The target is 3-hydroxyacyl-[acyl-carrier-protein] dehydratase FabZ from Pseudomonadota.

Target sequence: MKDMATTSYDIQAIMARLPHRYPFLMIDKIDENGPGYAVAIKNVSINEPYFQGHFPDYPIMPGALITEAALQASAFMGPTGDETGDAPDASTTRFFCVGFNMKFSGTVQPGDQLRIEVRLVKRMGQMTKVKARISTENGQVASGDMNLATAPKED

Starting minibinder sequence: MSLSMWLKSLKLLIRLIKSAYEDFKKKNAGKSKEEQKKAEKELIDFIASIIGEFFKNRGLYEI

Here is the predicted structure of the unmutated complex.
Amino acid sequence: MKDMATTSYDIQAIMARLPHRYPFLMIDKIDENGPGYAVAIKNVSINEPYFQGHFPDYPIMPGALITEAALQASAFMGPTGDETGDAPDASTTRFFCVGFNMKFSGTVQPGDQLRIEVRLVKRMGQMTKVKARISTENGQVASGDMNLATAPKED
Amino acid sequence: MSLSMWLKSLKLLIRLIKSAYEDFKKKNAGKSKEEQKKAEKELIDFIASIIGEFFKNRGLYEI
């Protein structure tokens, strides 16, 4: 019996919701989501273009791109109780990062798999505070919070 | 950053703060005095953090 609503989104479902494409689309799948949270997976490959410059002979994933992966995962947090049905429509909505405070506690290299957990902390109007925690099989590599905002697209 | 772009970002910040205040009023209308005081503290703390990040990062960036 598979009644525990194991929610996962493959790459096609991700691309249907996010406008990001190669080489800026970071997340490969959503492993699970629920009210106010999501868990995304990124497989870190030597073929990713930023390794050409970061760094020659020593490939490590930039912290800025680890943060970008968490921002993308945030789009998949499920609705909370009192906020049901307020999912933004990407065709009419602009998304912003107001700021973030991320700490990096481990390196990420080709061959690593990132497990990216994002959780809603609070929503106030068009602004949302999100907590992120990123790990590999060897432990946590990043954590912090991000303040996101929406505004209508101009017509 | 040009002055024009800075002013656009500042206007967006003001819109976001106003939106948070309107949401606070709507969600807390009719609540007890203690509930409103707690929600007011959360609102003030959140706005202060947003203002701090805005000036530290010199604006907002679209994602």

All structures and effects on binding described here come from computation, and none has been measured experimentally.

## Design 1: positions 12 and 19

Two substitutions in the binder's first helix, L to F at position 12 and S to N at position 19, are predicted to weaken binding. Originally, L12 rests against target F96, and S19 hydrogen-bonds to the backbone of target Q126. The variant cannot be placed reliably, so contacts cannot explain the loss, and the starting design is retained.

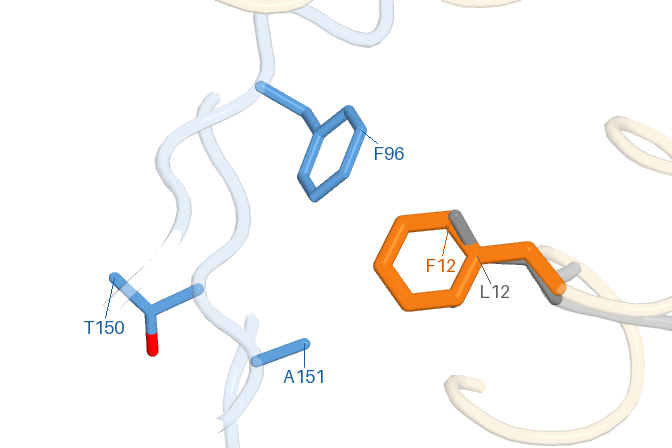
L to F at position 12, with the old side chain in gray, the new one in orange and target F96, T150 and A151 in blue. In every panel, a dashed line is a polar contact in that particular model; the description keeps to bonds found in a majority of the models.

## Design 2: positions 19 and 60

Pairing S to N at position 19 with L to I at position 60 leaves predicted binding about the same. N19 preserves the bond to target Q126 and reaches G125, while I60, in the binder's terminal loop, covers target F96 and V98 as leucine does. Neither is carried forward.

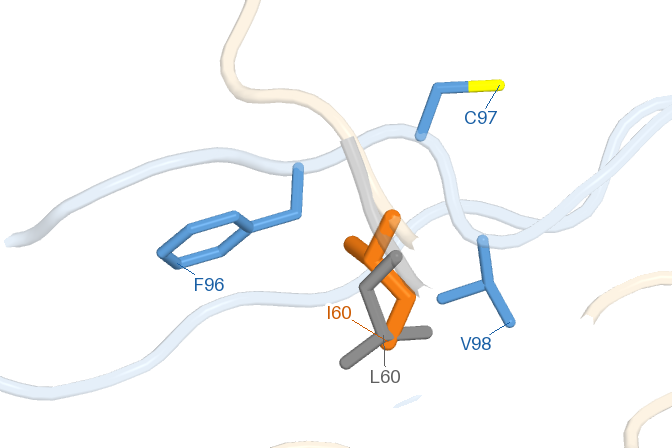
L to I at position 60, beside target F96, C97 and V98.

## Design 3: position 49

S to D at position 49, in the second helix, is expected to have little effect on affinity. Serine only grazes target N147, whereas aspartate forms a salt bridge with target K129. The cost of desolvating the charges may offset their attraction, and S49 stays.

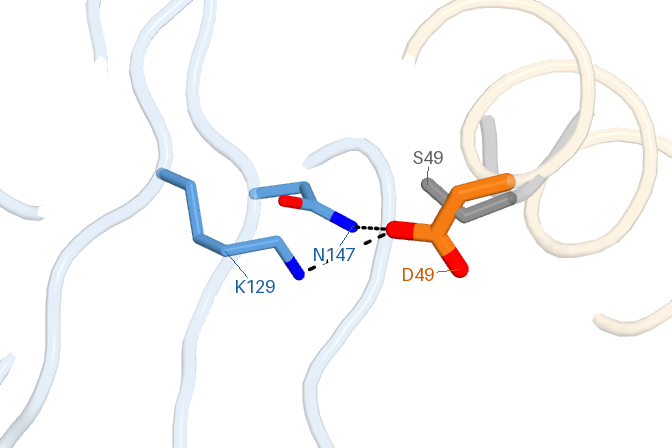
S to D at position 49, near target K129 and N147.

## Design 4: positions 23 and 57

With D to S at position 23 and N to S at position 57, predicted binding is weaker. Binder D23 and N57 hydrogen-bond to the target backbone at G125 and V98, respectively. Serine may be too short to do so, although there is no dependable model of the complex to confirm this. Both substitutions are dropped.

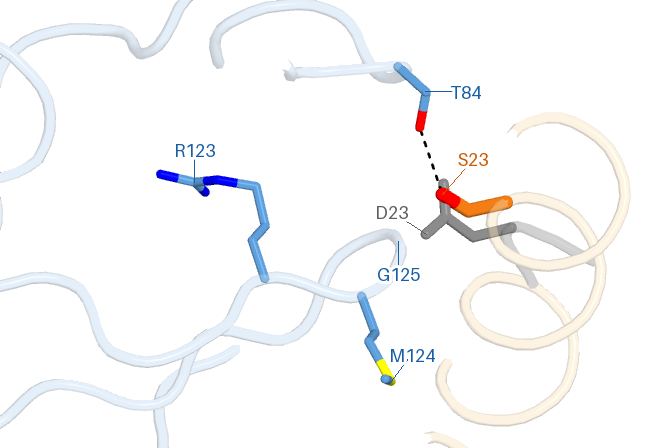
D to S at position 23, with target R123, M124 and G125.

## Design 5: positions 53 and 61

E to L at position 53 and Y to R at position 61 are together predicted to strengthen binding. In the second helix, L53 keeps glutamate's contact with target G99 and adds N147, suggesting that a nonpolar side chain suits this strand surface. R61 retains tyrosine's backbone hydrogen bond with target C97, and binder R15 gains a salt bridge with target E154. The contributions cannot be separated, and both substitutions enter the best design so far.

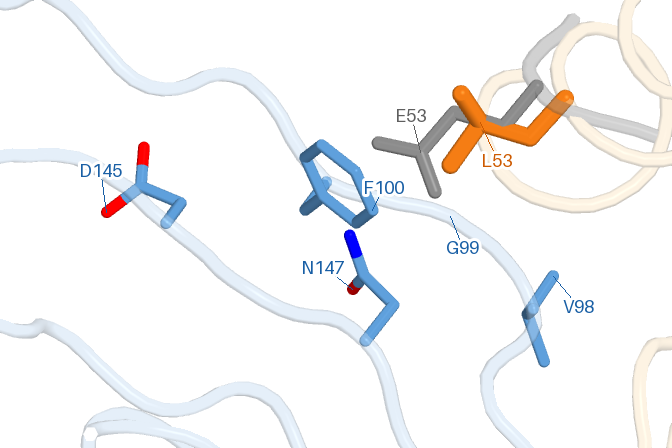
E to L at position 53, facing target G99, F100 and N147.

## Design 6: positions 15, 19 and 62

Combining R to V at position 15, S to Y at position 19 and E to Q at position 62 is expected to reduce affinity. The charges that pair binder R15 with target E154 and binder E62 with target R94 both disappear, and a bulky ring replaces the serine bonded to target Q126. Any of these could matter, but the variant's placement is uncertain. It is set aside.

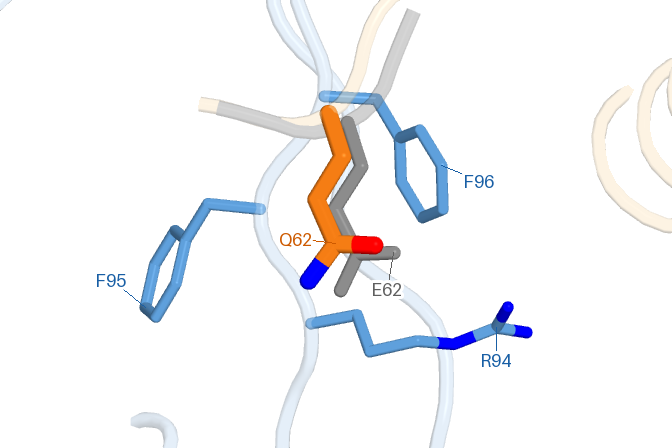
E to Q at position 62, beside target R94, F95 and F96.

## Design 7: position 46

F to L at position 46 is predicted to weaken binding. From the second helix, phenylalanine spans target M124 and M127, while leucine reaches only M124. The salt bridge from binder R15 is also lost. The broad aromatic ring probably covers the two methionines better, and F46 is kept.

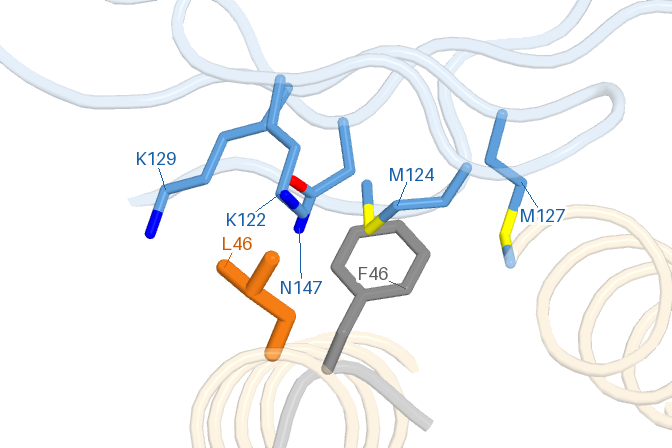
F to L at position 46, with target M124 and M127.

## Design 8: position 50

Predicted binding is stronger with I to N at position 50, in the second helix. Asparagine maintains isoleucine's contacts with target V98, M127 and N147 and adds a hydrogen bond to N147. Giving that amide a polar partner without sacrificing packing plausibly explains the gain. This becomes the best design so far.

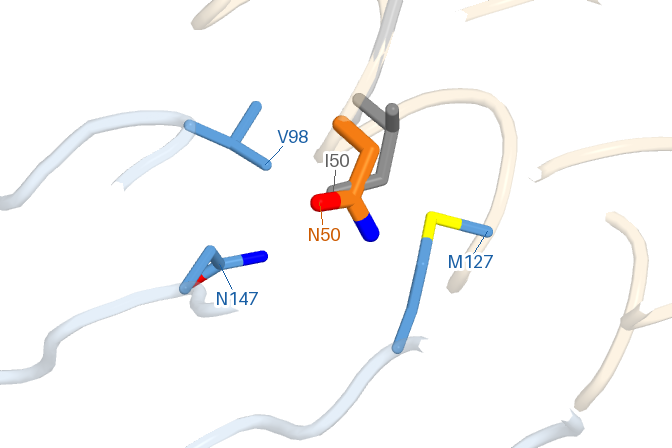
I to N at position 50, among target V98, M127 and N147.

## Design 9: positions 20, 43 and 62

A to L at position 20, L to I at position 43 and E to R at position 62 are jointly expected to reduce affinity. Binder positions 20 and 43 still touch target M124, but R62 forfeits the salt bridge with target R94 and lies near the positive target K153. Binder D23 also loses its bond to target G125. Charge repulsion is a plausible contributor, and all three are discarded.

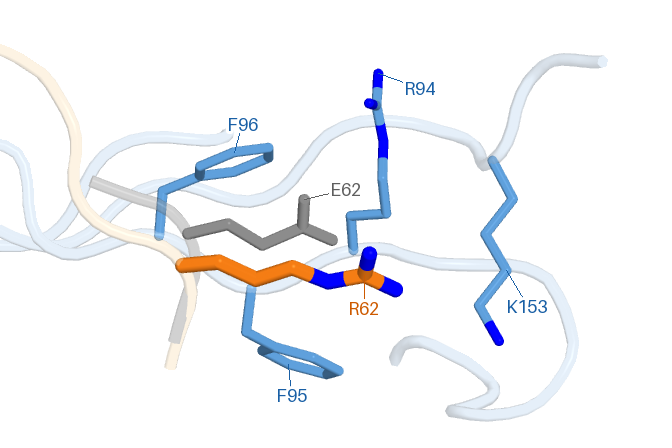
E to R at position 62, near target R94, F96 and K153.

## Design 10: position 60

On its own, L to I at position 60 makes no appreciable difference to predicted binding. Both isomers lie against target F96 and V98, a hydrophobic patch that seems indifferent to their branching. L60 is retained.

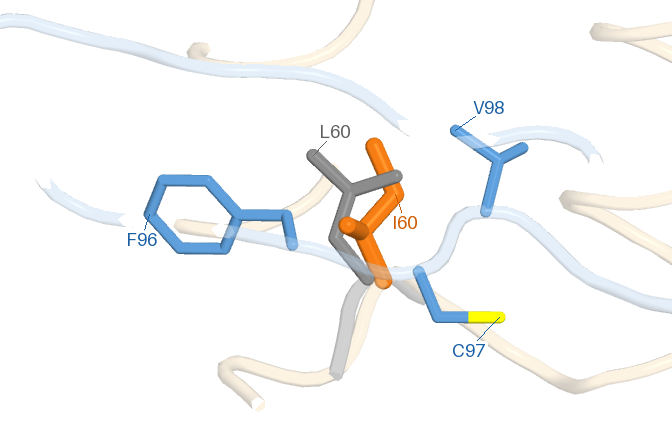
L to I at position 60, over target F96, C97 and V98.

## Design 11: positions 40, 41 and 42

Expected affinity is essentially unchanged by E to I at position 40, K to E at position 41 and E to D at position 42. Of these second-helix sites, the first two make no lasting target contact before or after, and the third only skims target K122 and M124. None of the substitutions is adopted.

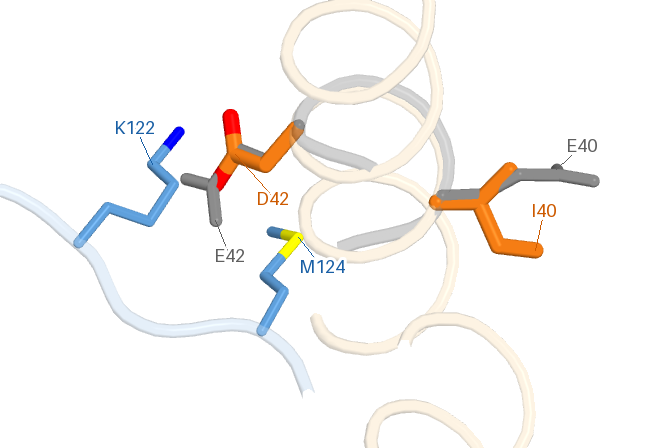
E to D at position 42 and E to I at position 40, with target K122 and M124.

## Design 12: position 19

S to N at position 19 alone leaves predicted binding much as it was. Serine now only brushes target G125 and Q126, while asparagine contacts both and bonds to the Q126 backbone. The closer contact brings no evident benefit, so the best design so far stands.

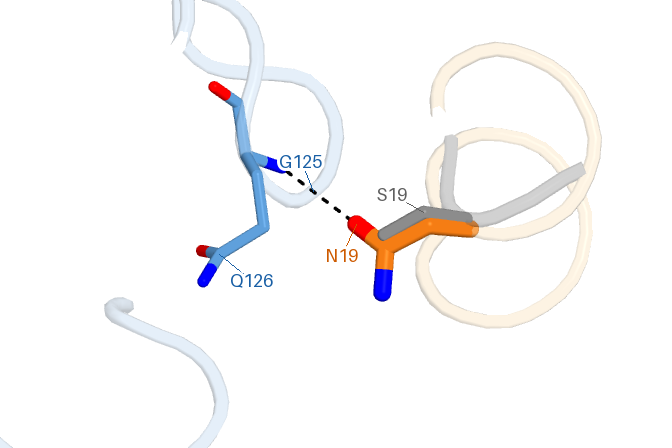
S to N at position 19, next to target G125 and Q126.

## Design 13: positions 50, 61 and 62

With N to L at position 50, R to W at position 61 and E to F at position 62, predicted binding is far weaker. Leucine cannot reproduce the hydrogen bond from binder N50 to target N147, nor phenylalanine the salt bridge to target R94. Tryptophan adds bulk where the binder backbone pairs with target C97. No reliable bound structure emerges, so these explanations are tentative, and the design is rejected.

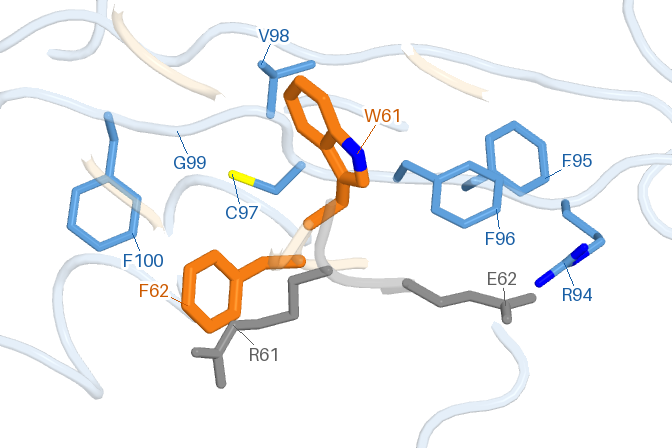
E to F at position 62 and R to W at position 61, superimposed on the earlier design's pose beside target R94 through F100.

## Design 14: positions 12, 49 and 60

L to F at position 12, S to D at position 49 and L to I at position 60 are together expected to enhance affinity. F12 extends leucine's contact with target F96 to A151. D49 replaces a marginal contact with a salt bridge to target K129 and a hydrogen bond to target N147, and I60 stays on target F96 and V98. Each has appeared earlier without benefit, so the gain may depend on their combination or on the substitutions adopted since. All three join the best design so far.

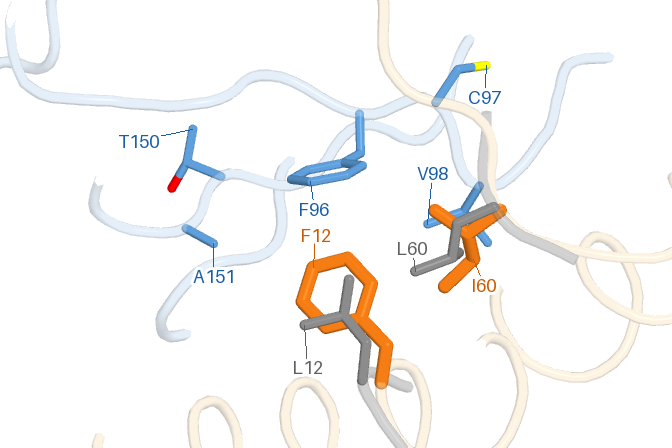
L to I at position 60 and L to F at position 12, around target F96, V98 and A151.

## Design 15: positions 17, 60 and 63

Predicted binding holds steady with I to L at position 17, I to V at position 60 and I to M at position 63. L17 sits more firmly against target M127, V60 keeps target F96 and V98, and M63 adds target L148 to the terminal residue's contacts. These sites appear to tolerate conservative hydrophobic exchanges, but none is carried forward.

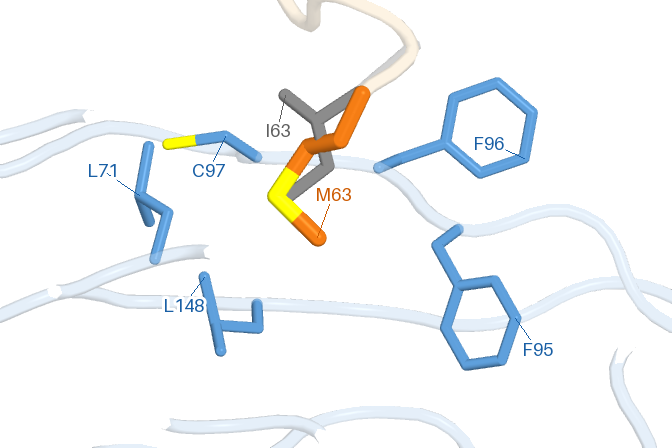
I to M at position 63, among target L71, F95, C97 and L148.

## Design 16: positions 42, 43 and 61

The combination of E to D at position 42, L to M at position 43 and R to A at position 61 is predicted to weaken binding. In the best design so far, E42 forms a salt bridge with target K122, which the shorter aspartate loses. M43 gains packing against target M124 and A61 keeps the backbone bond to target C97, but binder D23 no longer bonds to target G125. The lost polar contacts may outweigh the added packing, and the set is dropped.

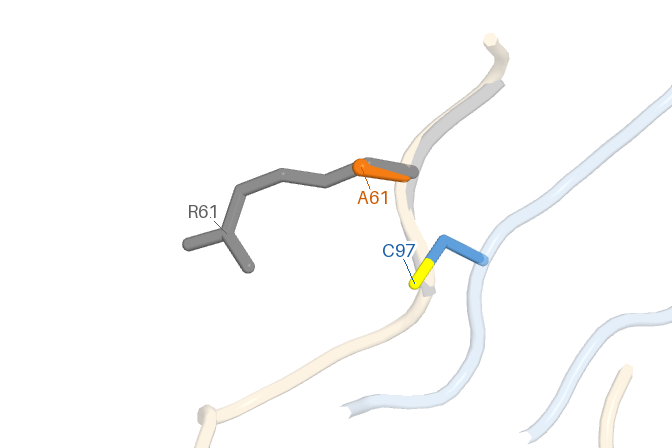
R to A at position 61, opposite target C97.

## Design 17: positions 15, 19 and 58

The combination of R to A at position 15, S to N at position 19 and R to G at position 58 is predicted to strengthen binding. N19 keeps serine's bond to the backbone of target Q126 and also bonds to its side chain. Binder positions 15 and 58 have no persistent target contact before or after. Because N19 alone is neutral in design 12, the contacts explain the gain only partly. All three pass into the best design so far.

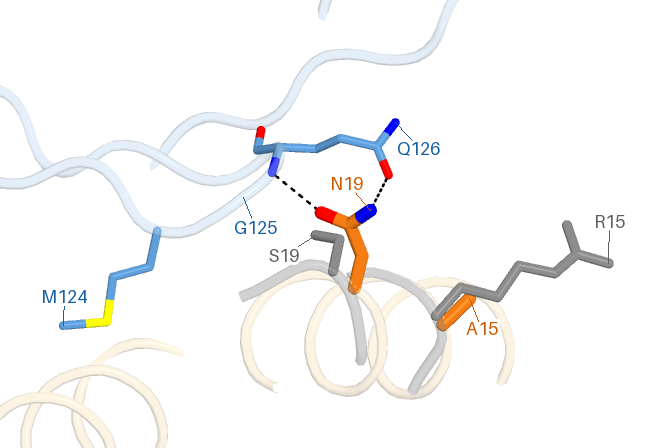
S to N at position 19 and R to A at position 15, with target M124, G125 and Q126.

## Design 18: position 16

L to Y at position 16, in the first helix, is expected to reduce affinity greatly. Leucine fits against target Q126, M127 and A149. Tyrosine additionally reaches target V98 and bonds to the L148 backbone, but binder N19 loses its bond to the target Q126 side chain and binder A20 leaves target M124. The larger, more polar side chain may displace the helix, and L16 is kept.

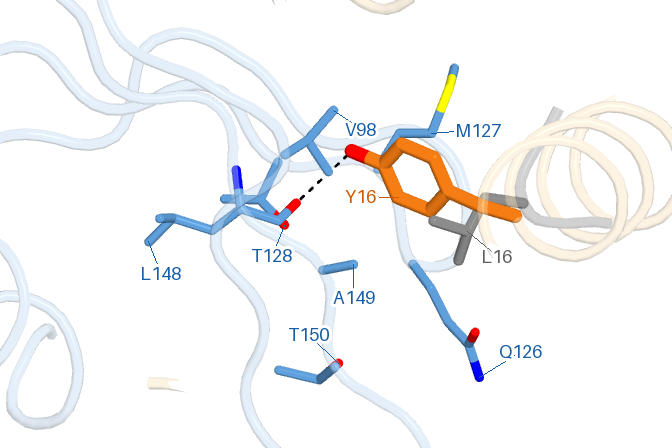
L to Y at position 16, amid target V98, M127, L148 and A149.

## The final design and the preferences of FabZ

Design 17 is the best overall, with predicted binding far stronger than at the start and a confidently modelled interface. It carries the new residues F12, A15, N19, D49, N50, L53, G58, I60 and R61.

Final sequence: MSLSMWLKSLKFLIALIKNAYEDFKKKNAGKSKEEQKKAEKELIDFIADNIGLFFKNGGIREI

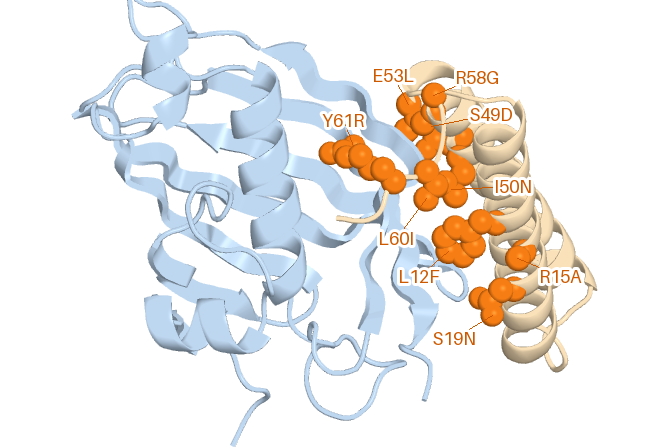
The final complex, with the target in pale blue, the binder in pale orange and side chains that differ from the start as orange spheres.

The predictions favor a binder with closely fitted hydrophobic side chains: leucine at position 16 against target M127 and A149, and phenylalanine at position 46 across target M124 and M127. Beside them, asparagine at position 50 supplies a hydrogen bond to target N147. Each of these preferences is supported by a single substitution.

Evidence elsewhere comes mostly from combined substitutions. It favors nonpolar residues at binder positions 12, 53, 60 and 63 along the target strand from F95 to F100, with positions 61 and 63 pairing through their backbones. Binder N19, D23 and N57 provide hydrogen bonds to the target backbone, while acidic E42, D49 and E62 meet target K122, K129 and R94, respectively. The predictions argue against tyrosine at position 16 and leucine at position 46 and, less directly, against removing the negative charge at position 62 or shortening the side chains at positions 23 and 57.